# Reviewing a helical minibinder for a bacterial DUF1761 protein

A lone arginine stands out in the binding site of this bacterial DUF1761 domain-containing protein, a site that is mostly helical and rich in leucine and other nonpolar residues.

Target sequence: MNVKQQFGAALASAVVMMLTAGLWHEVIMAHFYEAETGAKHEGTGLILVSYLILGGLMSYFYRPNRIKTGTILQGLWFGALMGVLWVFPHELAMAGAHSEPLGYVFKNGLWHVVEQGVGGVVISWIYSRGDQVTS

Starting minibinder, 79 residues: GPAEEAHKKEIKIISKIIKKLLKLTNKLIKASKSPDDKKALKDVKKILKLAEKLAKKGKTYYALIMIIAAIAVYLLFVD

Modelled complex:
């Protein structure tokens, strides 16, 4: 039971998810929006805050629900489920309200499922290492 | 324009923070009695140097991420 472990897992997962998001947006921007303005660049602070909240909540909820030995697969499943929860209900509702094609919903949703899955792996890895540490 | 001036101020602030964190990290390395803590603090220093390089290139998003990564390494690996 270590507060440093919980905060460390929150921050580490946020870092990994933020890096993944940054690289994804740079790849997409290069392919689809070559002349995009700096508008997304101006939202850097809000993006960082959002991932810190996400990592913090994922670490908080993972902690009491983990198997004591902690498995990478459990972390992956937990993270993927958080990705579904975060994106699909809202995006489906918006697509329904605006009669938008579902292609973007699934593309964006699957991306975030992967992103949060990776975050969950990081969290589970950190908790399992902490659980193995001799006291 | 105004966007460029805001970005320049952002770089300046982030660089200042990194320099303070590097100073603190160097002091912690010198004060550390544990070889494992020294190793971890040297990794913190490497991450902060990467953050400084990224800030100087104007990559402030990634510089801030590296600062957060340095804090995570400290919390997880330094006693």
């Amino acid at each position: 039971m270590n507060v440093k472990q919980q905060f460390g897992a929150a921050l580490a997962s946020a870092v990994v998810m933020m890096l993944t998001a940054g690289l994804w947006h740079e790849v997409i921007m290069a392919h689809f929006y070559e002349a995009e303005t700096g508008a997304k660049h101006e939202g850097t602070g809000l993006i960082l805050v959002s991932y810190l909240i996400l990592g913090g909540l994922m670490s908080y909820f993972y902690r009491p629900n983990r198997i004591k030995t902690g498995t990478i697969l459990q972390g992956l499943w937990f993270g993927a489920l958080m990705g579904v929860l975060w994106v699909f209900p809202h995006e489906l509702a918006m697509a329904g309200a605006h009669s938008e094609p579902l292609g973007y919903v699934f593309k964006n949703g699957l991306w975030h499922v992967v992103e949060q899955g990776v975050g969950g792996v990081v969290i589970s890895w950190i908790y399992s290492r902490g659980d193995q540490v001799t006291s | 324009g105004p966007a460029e001036e805001a970005h320049k101020k952002e770089i300046k602030i982030i660089s200042k923070i990194i320099k303070k964190l590097l100073k603190l990290t160097n002091k912690l390395i010198k004060a550390s009695k544990s070889p494992d803590d020294k190793k971890a603090l040297k990794d913190v220093k490497k991450i902060l140097k990467l953050a400084e390089k990224l800030a100087k290139k104007g990559k402030t998003y990634y510089a801030l991420i590296m600062i957060i990564a340095a804090i995570a390494v400290y919390l997880l690996f330094v006693d």

All structures and binding outcomes here come from computation rather than experiment. Each step applies one or more swaps to the working design, the best binder so far. Swapped residues always belong to the binder.

## Step 1: Tyr61→Phe

Tyr61→Phe, in helix 3, is computed to be unfavorable. The swap keeps the aromatic ring and removes its hydroxyl. Neither the starting design nor the variant can be placed reliably on the target, so contacts cannot explain the result. Tyr61 stays.

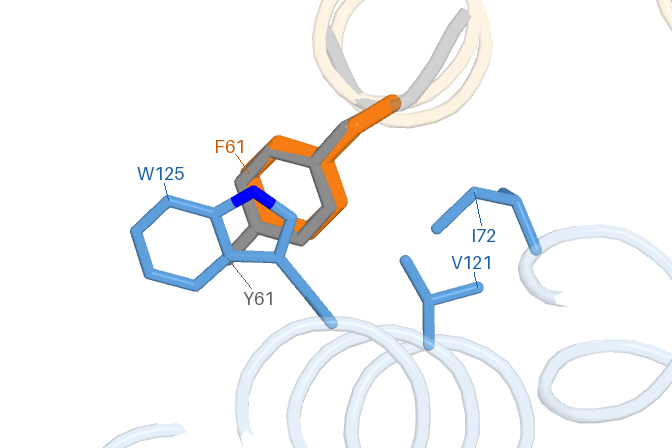
Tyr61→Phe with the old binder overlaid on the new pose, showing the old side chain in gray, the new one in orange and target Ile72, Val121 and Trp125 in blue. Only one of the repeated predictions is pictured each time, with dashes for its possible hydrogen bonds; some don't hold up in repeat predictions, and the text doesn't count them.

## Step 2: Ile18→Thr

Ile18→Thr, in helix 1, leaves predicted binding about the same. The side chain becomes smaller and more polar, but the binder's placement is still uncertain, and the swap is not kept.

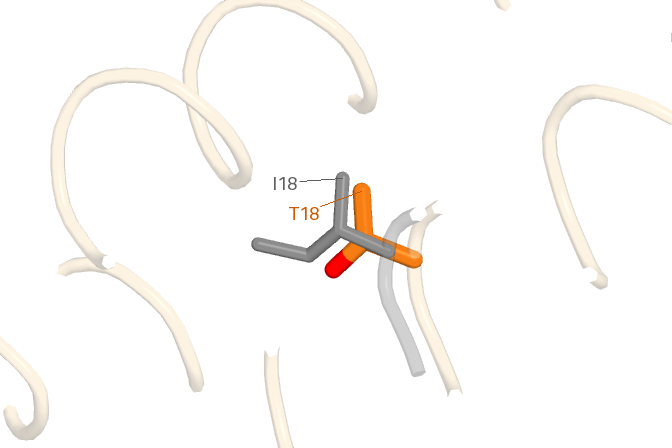
Ile18→Thr, with no target residue near enough to show.

## Step 3: Leu75→Phe

Leu75→Phe, late in helix 3, is roughly neutral by the score. Trading a branched chain for an aromatic ring does not settle how the binder sits, and the working design keeps leucine.

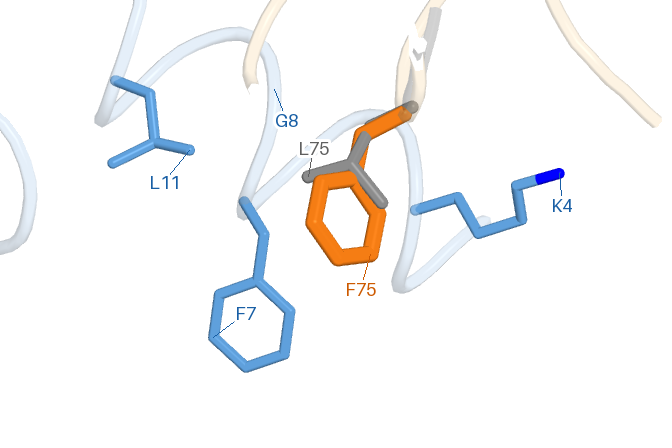
Leu75→Phe beside target Lys4, Phe7, Gly8 and Leu11.

## Step 4: Ala3→His, Leu64→Met and Leu76→Ala

Ala3→His in helix 1, with Leu64→Met and Leu76→Ala in helix 3, is predicted to destabilize the complex. With no dependable binding geometry before or after, the loss cannot be traced to any one swap. All three are dropped.

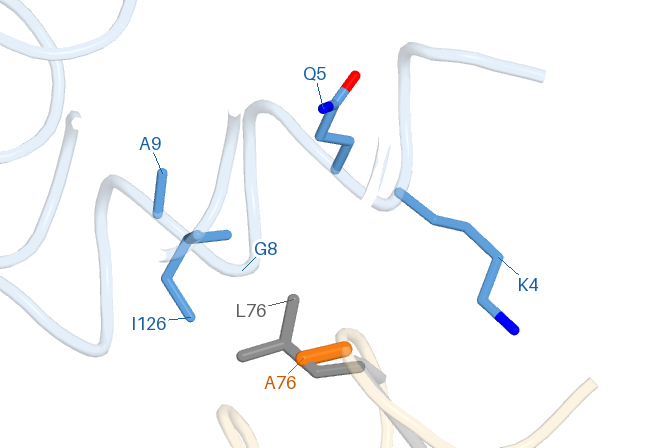
Leu76→Ala near target Lys4, Gln5, Gly8, Ala9 and Ile126.

## Step 5: Leu76→Thr

With Leu76→Thr alone, the design is predicted to bind more weakly. Threonine offers less nonpolar surface and suits a helix less well than leucine. Either could matter, though the placement remains too uncertain to tell. Leu76 is retained.

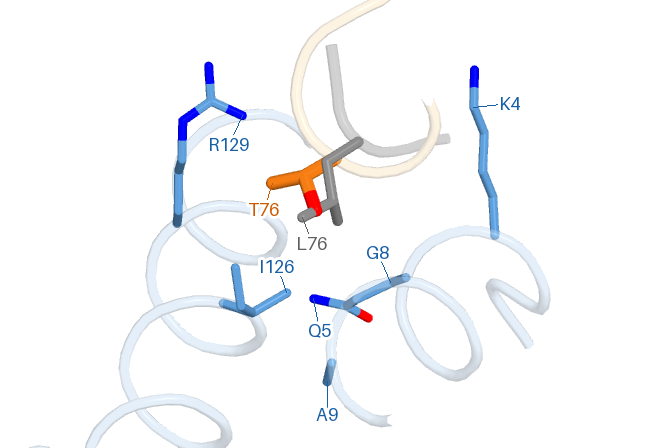
Leu76→Thr with target residues including Gly8, Ile126 and Arg129.

## Step 6: Ile65→Thr

Ile65→Thr, in helix 3, is predicted to stabilize the complex and enters the working design. The binder now adopts a credible pose, with Thr65 resting against target Val15 and Leu19.

Both partners are nonpolar, and no hydrogen bond from the new hydroxyl to the target appears. Size is therefore a plausible explanation: threonine keeps isoleucine's branched shape and a methyl group for packing, while its shorter reach may let the helix seat more closely.

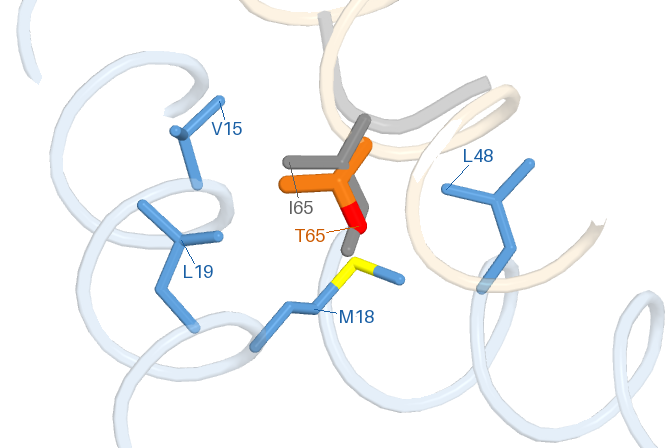
Ile65→Thr among target Val15, Met18, Leu19 and Leu48.

## Step 7: Ala3→Ser

Ala3→Ser makes no appreciable difference by the score. Near the start of helix 1, alanine only grazes target His41, and serine holds no lasting contact. That touch seems to contribute little, and Ala3 stays.

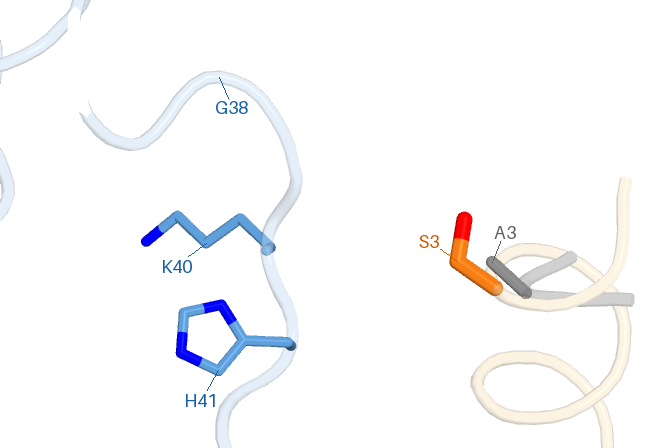
Ala3→Ser near target Gly38, Lys40 and His41.

## Step 8: Val78→Pro

Val78→Pro, in the loop after helix 3, is computed to be unfavorable. Val78 makes a backbone hydrogen bond to target Lys4, whereas proline has no persistent contact with the target. Proline lacks an amide hydrogen and restricts backbone angles, and either feature could cost that bond. The swap is discarded.

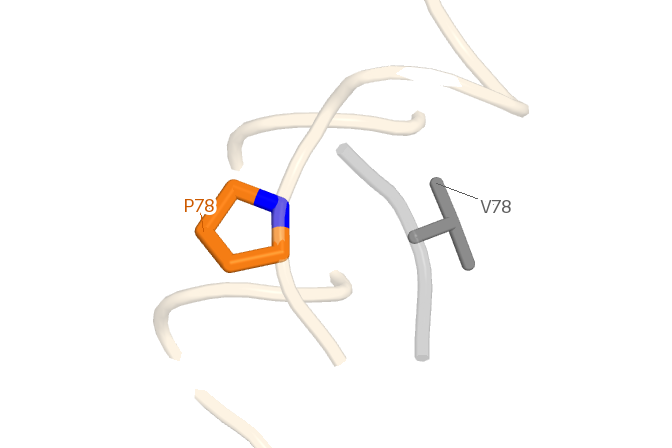
Val78→Pro with the old binder overlaid on the new pose and no target residue close enough to draw.

## Step 9: Leu75→Val

The Leu75→Val variant is predicted to bind more tightly and becomes the working design. Leucine lies against target Phe7, while valine meets both Phe7 and Lys4. Farther along helix 3, binder Thr65 gains a contact with target Met18. The shorter side chain may allow a small shift of the helix, which would account for a change so far from the swap.

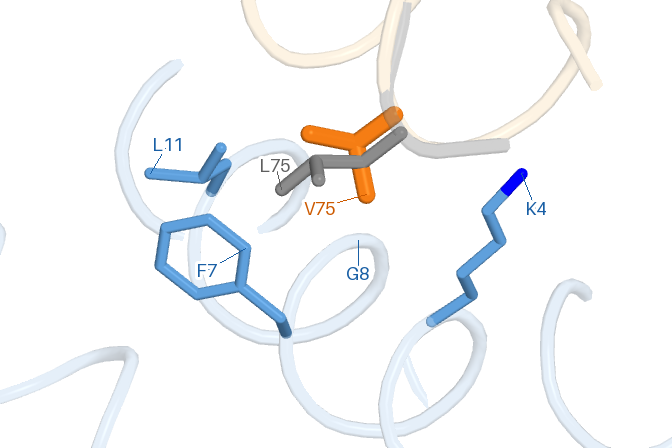
Leu75→Val beside target Lys4, Phe7, Gly8 and Leu11.

## Step 10: His7→Tyr, Thr60→Ser and Val75→Phe

Together, His7→Tyr, Thr60→Ser and Val75→Phe are inferior by the score. In helix 1, Tyr7 gives up the packing that His7 makes with target His41. In helix 3, position 60 skims target Thr44 either way, and Phe75 keeps target Phe7 but loses Lys4. Binder Thr65 also parts from target Met18. Any of these losses could contribute, and none of the swaps is kept.

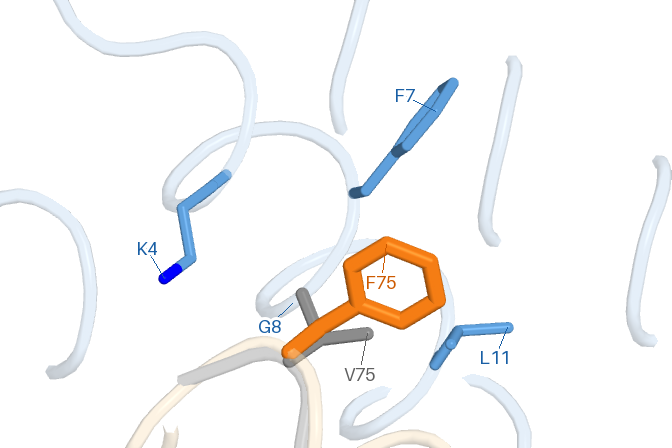
Val75→Phe, one of this step's swaps, with target Lys4, Phe7, Gly8 and Leu11.

## Step 11: Leu64→Ile

Leu64→Ile is predicted to destabilize the complex severely. Both isomers sit in helix 3 against target Thr44 and Leu48, so the contacts alone do not explain the drop. Isoleucine branches nearer the backbone, which may spoil a close fit even with the same neighbors. Leu64 stays.

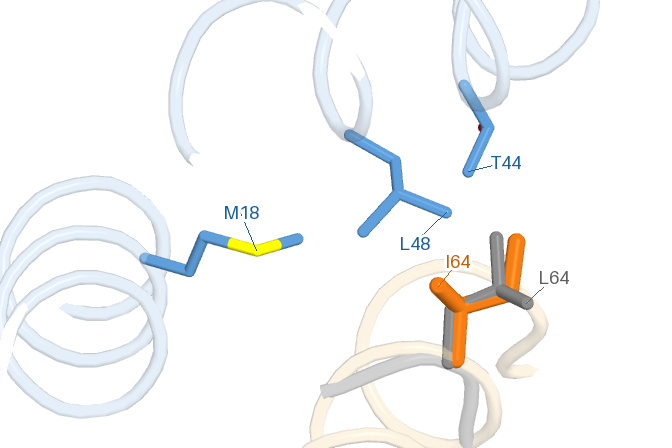
Leu64→Ile facing target Met18, Thr44 and Leu48.

## Step 12: Val75→Phe

On its own, Val75→Phe gives a design predicted to bind more weakly. The ring maintains contact with target Phe7 but loses valine's contact with target Lys4. This swap is thus enough to hurt without its companions from step 10, perhaps because the rigid ring fits this pose poorly. The working design is unchanged.

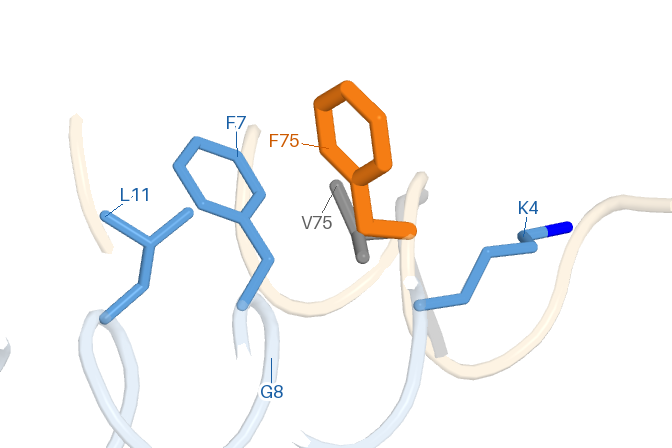
Val75→Phe alone, beside target Lys4, Phe7, Gly8 and Leu11.

## Step 13: Gly1→Ser, Val75→Leu and Phe77→Tyr

The combination of Gly1→Ser, Val75→Leu and Phe77→Tyr is computed to be unfavorable and is set aside. Binder position 1 has no sustained target contact with either residue. At the end of helix 3, Phe77 brushes target Arg129, and Tyr77 adds only a glancing touch on target Trp125.

Leu75 holds target Phe7 but loses Lys4, and binder Thr65 loses target Met18. This reverses the gains of step 9 and makes leucine a reasonable suspect, although the other swaps may contribute.

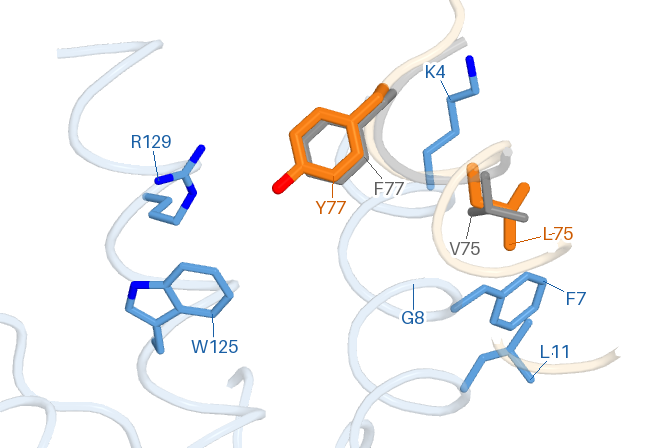
Val75→Leu and Phe77→Tyr with target residues including Lys4, Phe7, Trp125 and Arg129.

## Step 14: His7→Lys, Thr60→Pro and Val75→Phe

With His7→Lys, Thr60→Pro and Val75→Phe, the design is far inferior by the score. Lys7 only just reaches target His41, where histidine packs, and Pro60 remains at the fringe of target Thr44. Phe75 trades valine's packing on target Lys4 and Phe7 for faint contacts with Lys4 and Leu11. Binder Thr65 again loses target Met18.

Proline might disturb the beginning of helix 3 and compound the cost of Phe75, but its effect is not isolated. All three swaps are rejected.

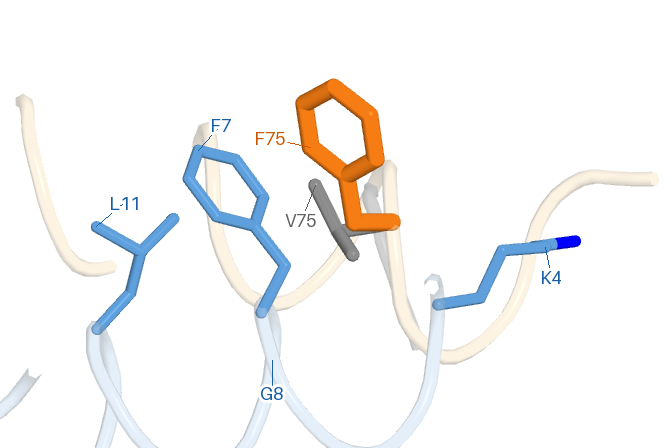
The Val75→Phe swap of this combination, near target Lys4, Phe7, Gly8 and Leu11.

## Step 15: Glu5→Ala, Val75→Leu and Phe77→Asp

Glu5→Ala, Val75→Leu and Phe77→Asp are jointly predicted to stabilize the complex, and all pass into the working design. Asp77 forms a salt bridge with target Arg129, which phenylalanine merely brushes. Leu75 lies against target Phe7 and Gly8, in place of valine's Lys4 and Phe7. Position 5, in helix 1, makes no stable target contact before or after.

Pairing a carboxylate with the positive arginine is an appealing explanation, particularly since leucine at 75 is on the losing side in steps 9 and 13. No variant tests Asp77 alone, however, so the credit belongs to the set.

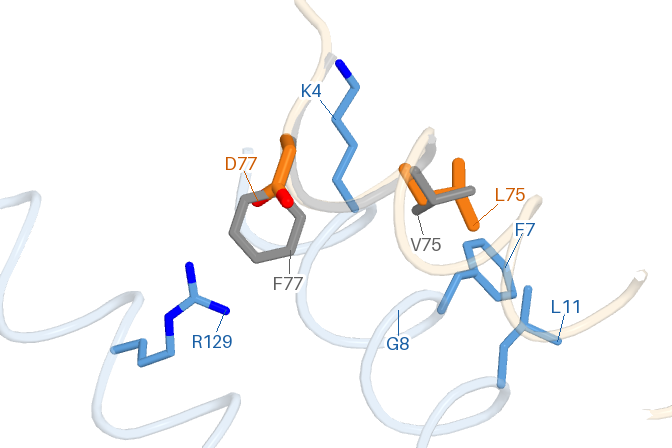
Val75→Leu and Phe77→Asp with target Lys4, Phe7, Gly8, Leu11 and Arg129.

## Step 16: Leu76→Tyr

Leu76→Tyr is computed to be highly unfavorable. Leucine nestles against target Gly8 and Ile126, but with tyrosine the binder no longer has a reliable placement. Glycine lets a neighbor approach the target backbone closely, probably leaving little room for a large ring. Since threonine also fares worse here, the position seems to need a medium-sized nonpolar side chain. Leu76 remains.

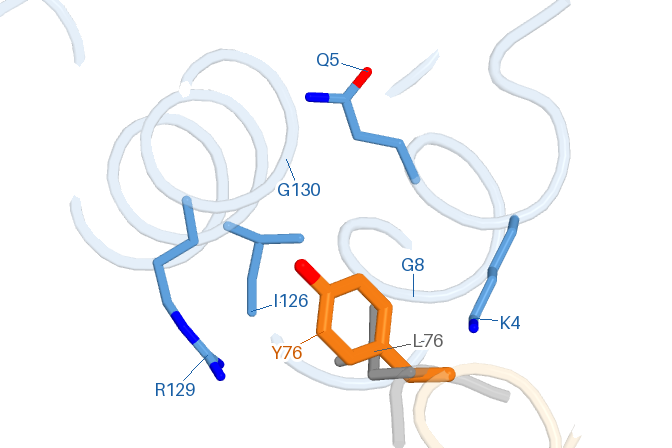
Leu76→Tyr among target residues including Gly8, Ile126 and Arg129.

## Step 17: Ile71→Lys

After Ile71→Lys, in helix 3, the design is predicted to bind much more weakly. Both side chains contact target Leu11, but lysine brings a charge to that nonpolar surface and probably pays for shedding water. Binder Glu10 also loses its hydrogen bond to target Thr44, suggesting that the disturbance reaches helix 1. Ile71 is kept.

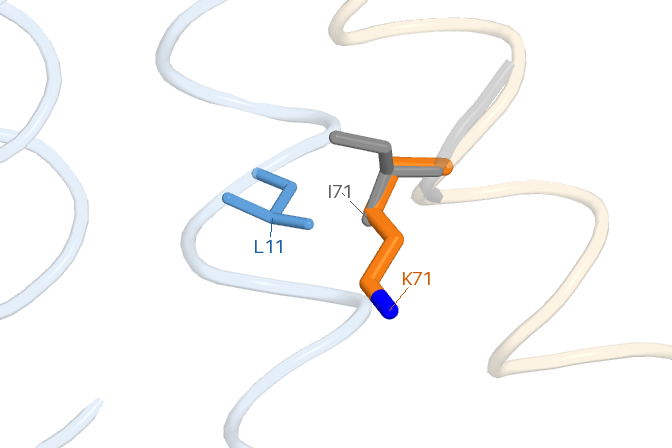
Ile71→Lys beside target Leu11.

## The final design

The best design comes from step 15. It is far superior to the start by the score, and its interface is predicted with moderate confidence. It carries Glu5→Ala, Ile65→Thr and Phe77→Asp, with position 75 back at its original leucine.

Final sequence: GPAEAAHKKEIKIISKIIKKLLKLTNKLIKASKSPDDKKALKDVKKILKLAEKLAKKGKTYYALTMIIAAIAVYLLDVD

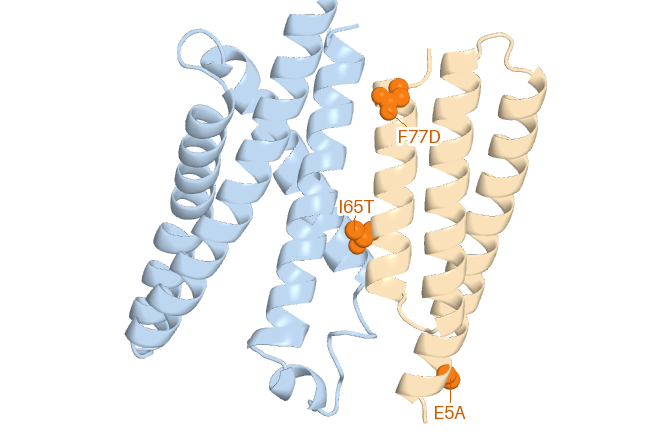
The whole final complex, with the target in pale blue, the binder in pale orange and side chains that differ from the start as orange spheres.

## What this target wants from a binder

The predictions favor a largely nonpolar helical face with polar contacts at either end. At one end of helix 3, binder Tyr61 packs against target Met18, Gly22, Thr44 and Ile47 and hydrogen-bonds to the Met18 backbone. Binder Tyr62 covers target Leu19, Gly22 and Glu26, with hydrogen bonds to Glu26 and the Gly22 backbone. From helix 1, Glu10 hydrogen-bonds to target Thr44.

In the middle, the favored choices are leucine at 64 against target Thr44 and Leu48, compact threonine at 65 against target Val15 and Leu19, and nonpolar isoleucine at 71 against target Leu11. Binder Met66, Ile68, Ala69 and Ala72 complete this face, though like Glu10 and Tyr62 they are untested by swaps.

At the other end, the predictions favor an aliphatic residue at 75 against target Phe7, with valine or leucine serving in different backgrounds, and leucine at 76 against target Gly8 and Ile126. The best design also pairs Asp77 with target Arg129 and preserves the backbone hydrogen bond from Val78 to target Lys4.

The computed results argue against phenylalanine at binder positions 61 and 75, isoleucine at 64, lysine at 71, threonine or tyrosine at 76, and proline at 78. On this nonpolar site, they suggest matching side-chain size and branching before adding hydrophobic bulk.